Designing a minibinder against a Candidatus Hydrogenedentes acyltransferase

The target is an acyltransferase from an unclassified Candidatus Hydrogenedentes, possibly a single domain of it.

Target sequence: MSYTPIARSKVNPLARYAAKLVVKLLGWGIEGGKCPVPKAVVAAAPHSSNWDLFFTLLSAAASDVPIWFMMKHTHFWWPLRVLWYYLGGVPINRGASASVVSQMVKALNKSERMYIVIPPEGTRKNVEHWKTGFYYIANEAGIPVWPWFINYKTKRTGSGDLIYTTGNIEEDFARIRAFYEENYGPMPSCRPAPRKNEPDVKSDGSEQGKEC

Starting binder: ETDEQVLVSFFLEAENAFDAVEDGDLKEAREHFRLMKRLLGKFRELSPESVEELRRLAEDMEYYANLGDVEEFKKAFYRYEDYFPRLYEEEYGN

The two are predicted to dock like this:
Amino acid sequence: MSYTPIARSKVNPLARYAAKLVVKLLGWGIEGGKCPVPKAVVAAAPHSSNWDLFFTLLSAAASDVPIWFMMKHTHFWWPLRVLWYYLGGVPINRGASASVVSQMVKALNKSERMYIVIPPEGTRKNVEHWKTGFYYIANEAGIPVWPWFINYKTKRTGSGDLIYTTGNIEEDFARIRAFYEENYGPMPSCRPAPRKNEPDVKSDGSEQGKEC
Amino acid sequence: ETDEQVLVSFFLEAENAFDAVEDGDLKEAREHFRLMKRLLGKFRELSPESVEELRRLAEDMEYYANLGDVEEFKKAFYRYEDYFPRLYEEEYGN
Repeated sequence: MSYTPIARSKVNPLARYAAKLVVKLLGWGIEGGKCPVPKAVVAAAPHSSNWDLFFTLLSAAASDVPIWFMMKHTHFWWPLRVLWYYLGGVPINRGASASVVSQMVKALNKSERMYIVIPPEGTRKNVEHWKTGFYYIANEAGIPVWPWFINYKTKRTGSGDLIYTTGNIEEDFARIRAFYEENYGPMPSCRPAPRKNEPDVKSDGSEQGKEC
Repeated sequence: ETDEQVLVSFFLEAENAFDAVEDGDLKEAREHFRLMKRLLGKFRELSPESVEELRRLAEDMEYYANLGDVEEFKKAFYRYEDYFPRLYEEEYGN
């Protein structure tokens, strides 16, 4: 059973208005603009709780940006599947013969427009490195990374310039990291781990607290 | 499906296994290791030497996860995480 994305060019106007009102009432600010291309991987950080997804959806709706996100296919039973498809859920079946990336590329190819959200942060317990899967998905699919920040301290969210991948993660991630460092400052959880093989240096004897 | 898609999917499952081990969910981690092993069988053009190295790295990760040795598991994962970008760039980079 193949997934066919619902075509969406804009956010529902009532949803957009409601989202703008909620954002304003919560005291949040939104920065950034429209994506100049029809398809991108949205790298939204930080990823620390289910509230990150809520604020990502809220910010996207308020910005008139239709987004999609991966979900386990077992969540797509009737009637909830209608809700998840409407919200932009893309079902991924890890037990299927097709690989996860193949399923995602098929979904991207079936849509004229798709902004798929893949948070770069890894574990909720240990935040000393980022997952890099979002980068490789973007590079394999031939679409750029569209970085988004969500800063709970300043109550600001927004997007940056598109980053076109080259397949060289060290070089490309320097640009991605620069965006997040500029917009988060000292966020301790936002580090890719593309370092050379130096495990002893990274695991020195001092027990620094892991903050987020 | 292409070898590039299989390779990226293999890496995604390794990242998910890392999260599962950090959460203490060994049942979930073993599912990801199983999926990684299945993906190893799908490569068609990647050199046998590269596939064997991926297999060895995955087996090290699984071994330490099954022992419950989270610190050695992390070291095994970081070795894979260092290897993967080089392999990817050699095969699919410019």

All structures here are models, and the effects on binding are computed estimates that no experiment has tested.

Round 1 makes the binder substitutions E15Q, K74M, F84L and E89R. Glu15 rests against target Lys131 and hydrogen bonds to the backbone of Thr132 and Gly133. Binder Phe84 lies on target Tyr136, Glu89 hydrogen bonds to target Asn168, and Lys74 has no lasting partner. After these substitutions, the binder is predicted to bind much more loosely than the starting design, the current parent sequence. No reliable pose emerges. Glutamine may be a poorer partner for backbone NH groups than charged glutamate, but the other changes could also be responsible.

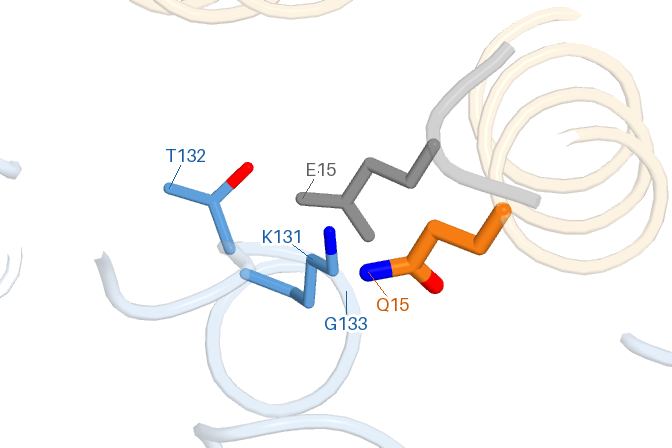
E15Q beside target Lys131, Thr132 and Gly133, with the old side chain gray, the new one orange and target residues blue. These views use one predicted model apiece and draw its polar contacts as dashes; only those that persist from model to model count as bonds in the text.

Round 2 combines F18H, D23W, R38S and F84L. On the binder, Phe18 touches target His129, Asp23 forms a salt bridge with target Arg124, Arg38 hydrogen bonds to the target backbone from Arg94 to Ala96, and Phe84 meets target Tyr136. Given these changes, the variant is expected to fall short of the parent sequence. Trp23 leans on target Arg124, but His18 only grazes the target, and Ser38 and Leu84 lose contact. The smaller side chains probably cannot reach far enough.

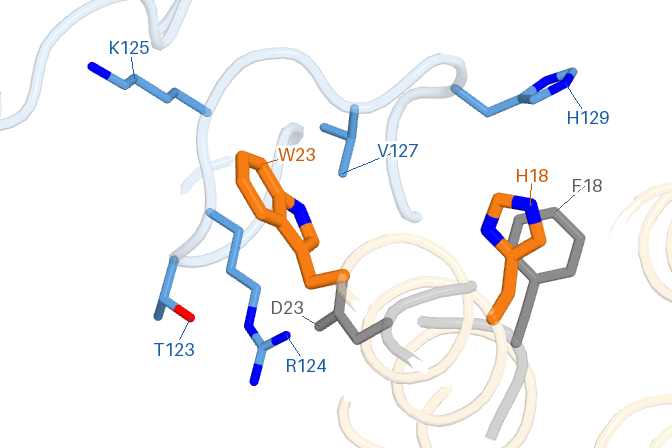
D23W and F18H near target Arg124 and His129.

Round 3 evaluates D82H in binder helix 4, where Asp82 just brushes target Lys196 and Asn197. This binder is predicted to bind about as strongly as the parent sequence, which is retained. His82 has no steady partner, suggesting that this peripheral position contributes little.

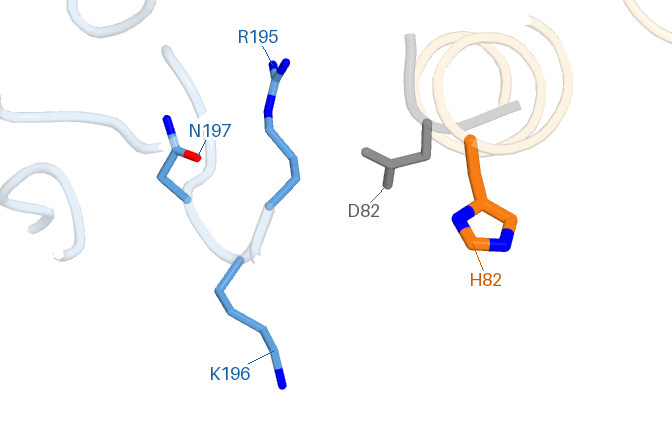
D82H near target Arg195, Lys196 and Asn197.

Round 4 pairs E15K with K42R. Binder Glu15 sits against target residues Lys131 to Gly133, while binder Lys42 hydrogen bonds to the backbone of target Ser97. In terms of predicted binding, the pair makes the binder far inferior to the parent sequence. The model finds no dependable pose. E15K is the likelier cause, since lysine cannot accept backbone hydrogen bonds and would bring positive charge up to target Lys131.

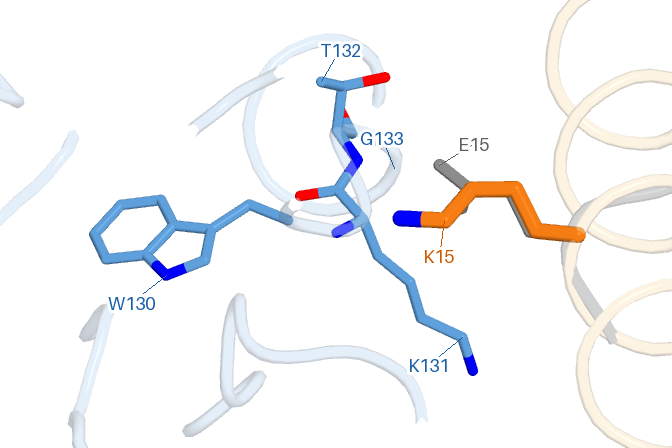
E15K, laid onto the earlier design's pose, beside target Lys131, Thr132 and Gly133.

Round 5 introduces E13A and E81D. Binder Glu13 forms a salt bridge with target Arg94, and binder Glu81 skims target His129, Trp130 and Ala193. After these substitutions, the binder is predicted to bind about as before, and neither is kept. Ala13 loses touch with the target and Asp81 stays marginal. The salt bridge appears dispensable, perhaps because binder His32 now settles against target Arg94.

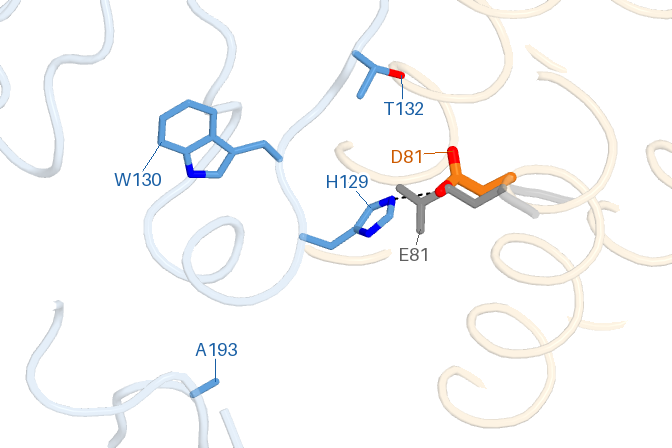
E81D near target His129, Trp130, Thr132 and Ala193.

Round 6 changes helix 1 with N16E and E22L. Binder Asn16 hydrogen bonds to target Lys131, and binder Glu22 has a backbone hydrogen bond with target Lys125. Given this pair, the variant is expected to surpass the parent sequence, and it becomes the new parent. Glu16 forms a salt bridge with target Lys131, while Leu22 makes no steady contact. The added charge pairing, next to binder Glu15 and Asp19, is the more plausible source of the gain, though neither substitution is tried alone.

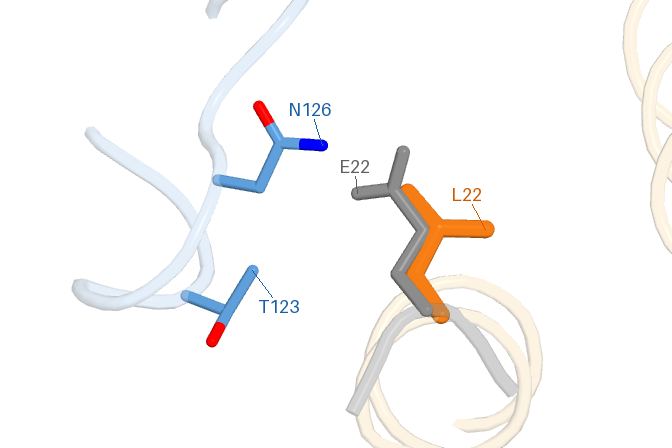
E22L near target Thr123 and Asn126.

Round 7 evaluates D19G, L22I, E71F and F77I. Binder Asp19 and Glu71 form salt bridges with target Lys131 and Arg195, respectively. Binder Phe77 grazes target His129, and Leu22 is free. This binder is predicted to bind far more weakly than the parent sequence. Both salt bridges vanish, the new residues make faint contact at most, and the pose shifts, pulling binder Gln5 and Ser9 from target Val101. Glycine may also destabilize helix 1, compounding the lost charge pairs.

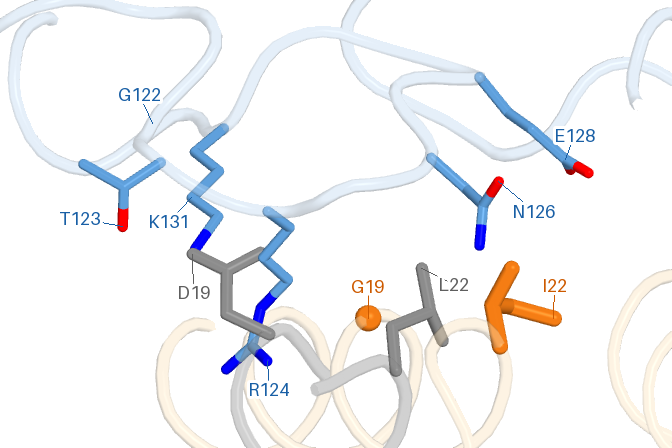
D19G and L22I near target Arg124, Asn126, Glu128 and Lys131.

Round 8 makes the single substitution Y80K in helix 4, where binder Tyr80 has no regular contact with the target. In modeled binding, Y80K makes the binder inferior to the parent sequence. Lys80 is also out of contact, yet binder Ser9, Phe11 and Leu12 stop resting on target Val101, Tyr136 and Ile137, respectively. The effect seems indirect: the tyrosine may support the binder's own fold and hold helix 1 in place.

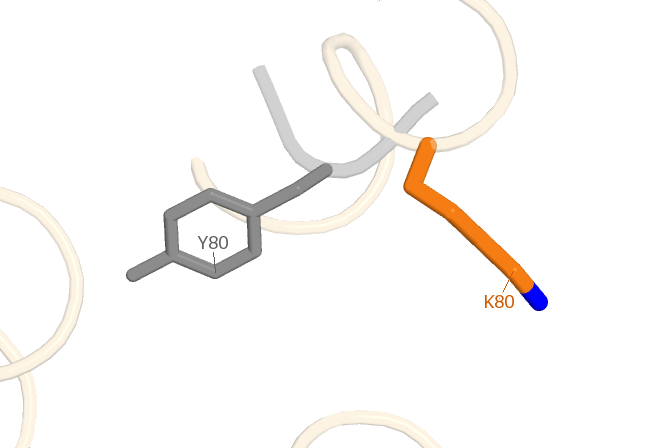
Y80K, with no target residue close enough to be drawn.

Round 9 brings together L22K, L35A, R38L and D82E. In binder helix 2, Leu35 lies against target Arg94 and Arg38 hydrogen bonds to the backbone of target Ala96. Binder Leu22 is free and Asp82 nearly so. After these substitutions, the binder is predicted to bind more loosely than the parent sequence. Ala35 hardly reaches target Arg94, Leu38 touches target Gly95 without a hydrogen bond, and Lys22 and Glu82 find no partner. The pose moves, possibly because helix 2 has a weaker hold on this target loop.

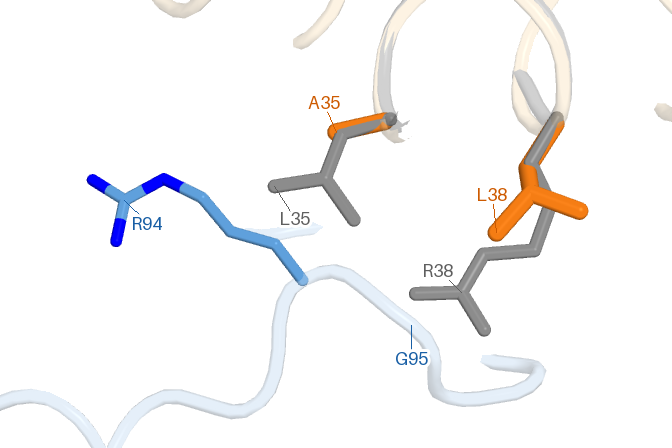
R38L and L35A near target Arg94 and Gly95, with the old binder laid onto the new pose.

Round 10 tries E4Y, E13Y, Y78D and E89Y. Binder Glu4 sits close to the like-charged target Glu140, Glu13 pairs with target Arg94, Tyr78 brushes target Glu128 and Pro192, and Glu89 hydrogen bonds to target Asn168. Given these changes, the variant is expected to bind less well than the parent sequence. Tyr4 scarcely meets target Glu140 and Asp78 loses contact. Tyr13 covers target Arg94 and Val100, and Tyr89 rests on target Gly167. The new aromatic contacts apparently do not repay what is lost, but no single cause stands out.

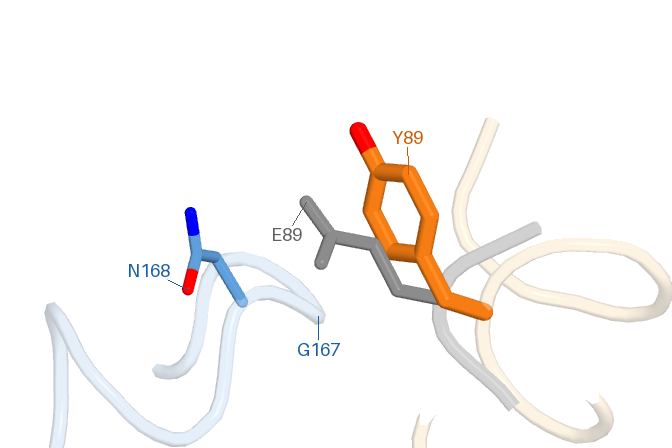
E89Y beside target Gly167 and Asn168.

Round 11 evaluates Q5M, E13K, E15D and L35I. Binder Gln5 touches target Val101 and Ser102 and hydrogen bonds to Glu140. Binder Glu13 and Leu35 meet target Arg94, and Glu15 holds the backbone of target Thr132 and Gly133. This binder is predicted to bind much more weakly than the parent sequence. Met5 extends to target Val105, but Lys13 puts positive charge beside target Arg94, from which Ile35 withdraws. Asp15 loses the backbone hydrogen bonds despite keeping the charge, suggesting that glutamate's length matters. Binder Glu16 also leaves target Lys131 for Arg94.

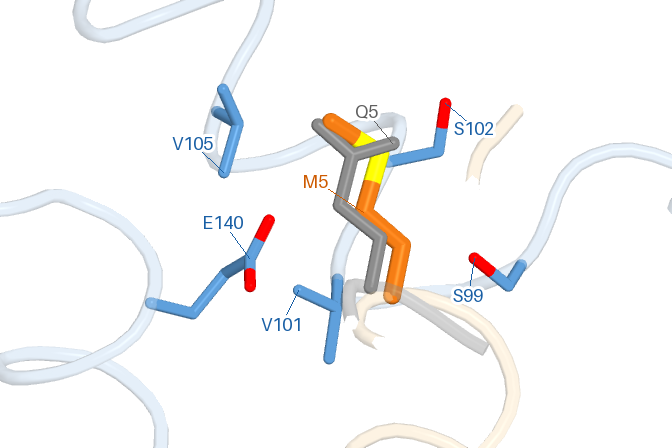
Q5M near target Val101, Ser102, Val105 and Glu140.

Round 12 applies E13K and E16R to the binder glutamates that pair with target Arg94 and Lys131, respectively. In terms of computed binding, these leave the binder far inferior to the parent sequence. No credible pose is found. Attraction probably turns to repulsion at both sites, which would explain why this fares worse than simply removing the charge at binder position 13 in round 5.

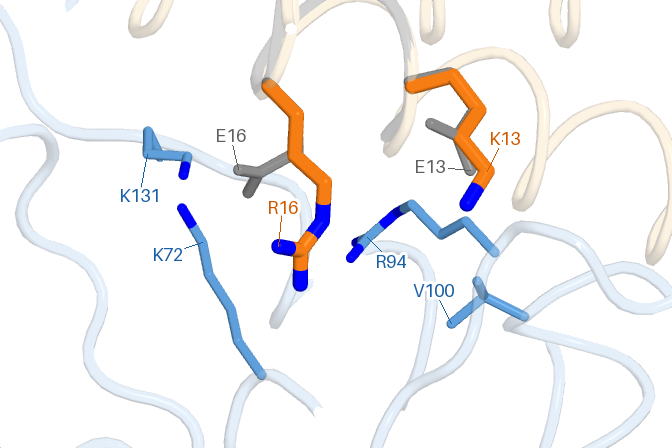
E13K and E16R, laid onto the earlier design's pose, near target Arg94 and Lys131.

Round 13 combines E13Y, F18R, D19E and L22D. Binder Glu13 pairs with target Arg94, Phe18 touches target His129, Asp19 pairs with target Lys131, and Leu22 is free. After these substitutions, the binder is predicted to bind about as before, so the parent sequence stands. Tyr13 lies on target Arg94 and Val100, while Arg18 and Asp22 have no steady partner. Glu19 keeps the salt bridge to target Lys131, and binder Glu16 switches to target Arg94. Each of these basic residues still has an acidic partner, which may account for the even result.

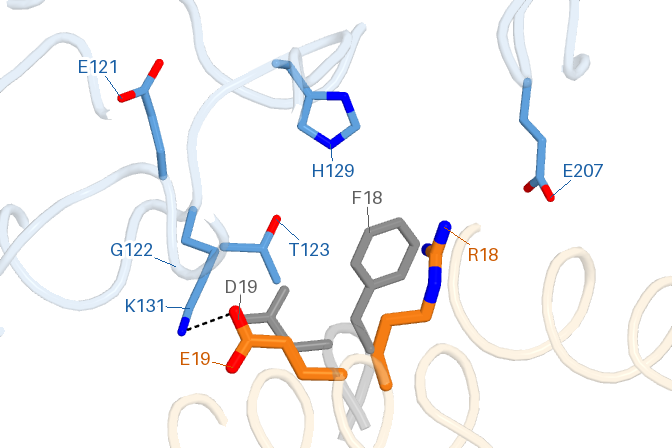
D19E and F18R near target Thr123, His129 and Lys131.

Round 14 makes E4R alone. Binder Glu4, near the start of helix 1, presses against target Glu140, which carries the same charge. Given E4R, the variant is expected to outdo the parent sequence, and the substitution is carried forward. Arg4 forms a salt bridge with target Glu140, and binder Tyr88 gains a hydrogen bond to that residue as Gln5 loses one. Turning repulsion into attraction is the likely reason. The tyrosine tried here in round 10 offered no such pairing.

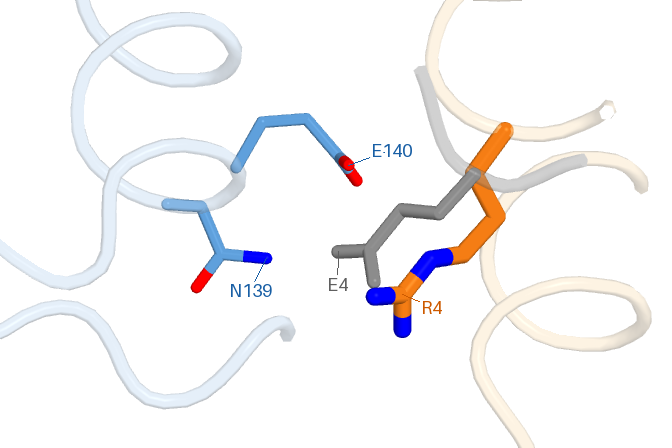
E4R beside target Asn139 and Glu140.

Round 15 evaluates L12P. Binder Leu12, in the middle of helix 1, nestles against target Gly133 and Ile137. This binder is predicted to bind far more weakly than the parent sequence. Pro12 touches target Val101 and Gly133 but misses Ile137. The pose shifts, and binder Glu1 and Gln5 lose contacts along target Ser99 to Ser102. Proline lacks the backbone NH that a helix needs, so it probably distorts the main binding helix as well as giving up hydrophobic contact.

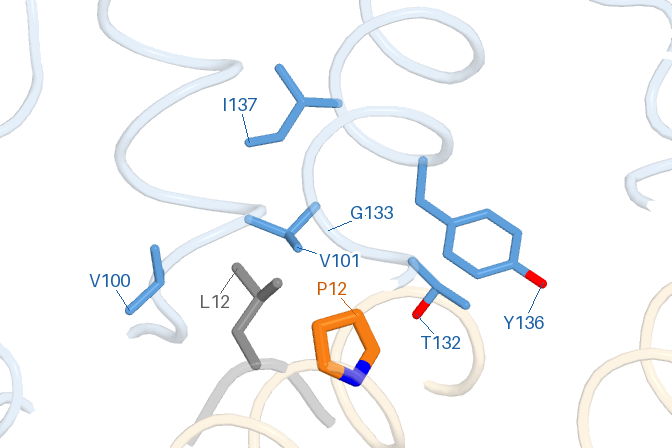
L12P near target Val101, Gly133 and Ile137.

Round 16 introduces Q5H, F11H, D23N and K75E. Binder Gln5 touches target Val101 and Ser102, Phe11 lies on target Thr132, Gly133 and Tyr136, Asp23 meets target Thr123, and Lys75 is free. In predicted binding, this set makes the binder superior to the parent sequence, and all four are kept. His5 hydrogen bonds to target Ser102 and also reaches Val105 and Glu140. His11 stays on target Tyr136 and hydrogen bonds to Thr132, Asn23 hydrogen bonds to target Thr123, and Glu75 remains free. Matching these target hydroxyls with polar side chains plausibly helps, though no one substitution can be credited.

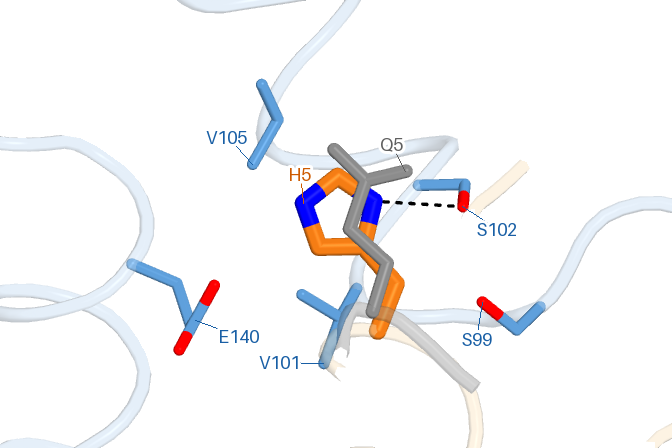
Q5H near target Val101, Ser102, Val105 and Glu140.

The round 16 design is the best overall. It carries E4R, Q5H, F11H, N16E, E22L, D23N and K75E, has a confidently modeled interface, and is predicted to bind far better than the starting binder.

Final binder: ETDRHVLVSFHLEAEEAFDAVLNGDLKEAREHFRLMKRLLGKFRELSPESVEELRRLAEDMEYYANLGDVEEFKEAFYRYEDYFPRLYEEEYGN

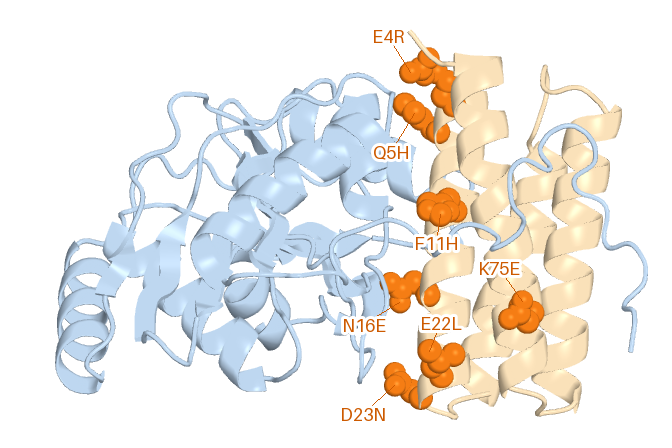
The final complex, with the target pale blue, the binder pale orange and side chains that differ from the start as orange spheres.

For this target, the predictions favor an unbroken helix 1 whose charges complement the surface beneath it: arginine at binder position 4 for target Glu140, and acidic residues at 16 and 19 near target Lys131. Glu15 looks important for holding the backbone of target Thr132 and Gly133, since every variant replacing it fares much worse, though always alongside other changes. Binder Val8 and Leu12 supply hydrophobic contact around target Val101 and Ile137, and Ser9 hydrogen bonds to target Ser99 to Val101. Histidines at binder positions 5 and 11 and asparagine at 23 appear to suit the target's serine and threonine hydroxyls.

Beyond helix 1, the models favor keeping binder Leu35 and Arg38 against the target's Arg94 to Ala96 loop, aromatic Phe84 and Tyr88 against target Tyr136, and Tyr80 even without direct contact. Binder position 82 seems tolerant, as does 13 provided it is not positive. The changes to avoid, as modeled, are positive charge at binder positions 13, 15 and 16, negative charge at 4, and proline or glycine within helix 1.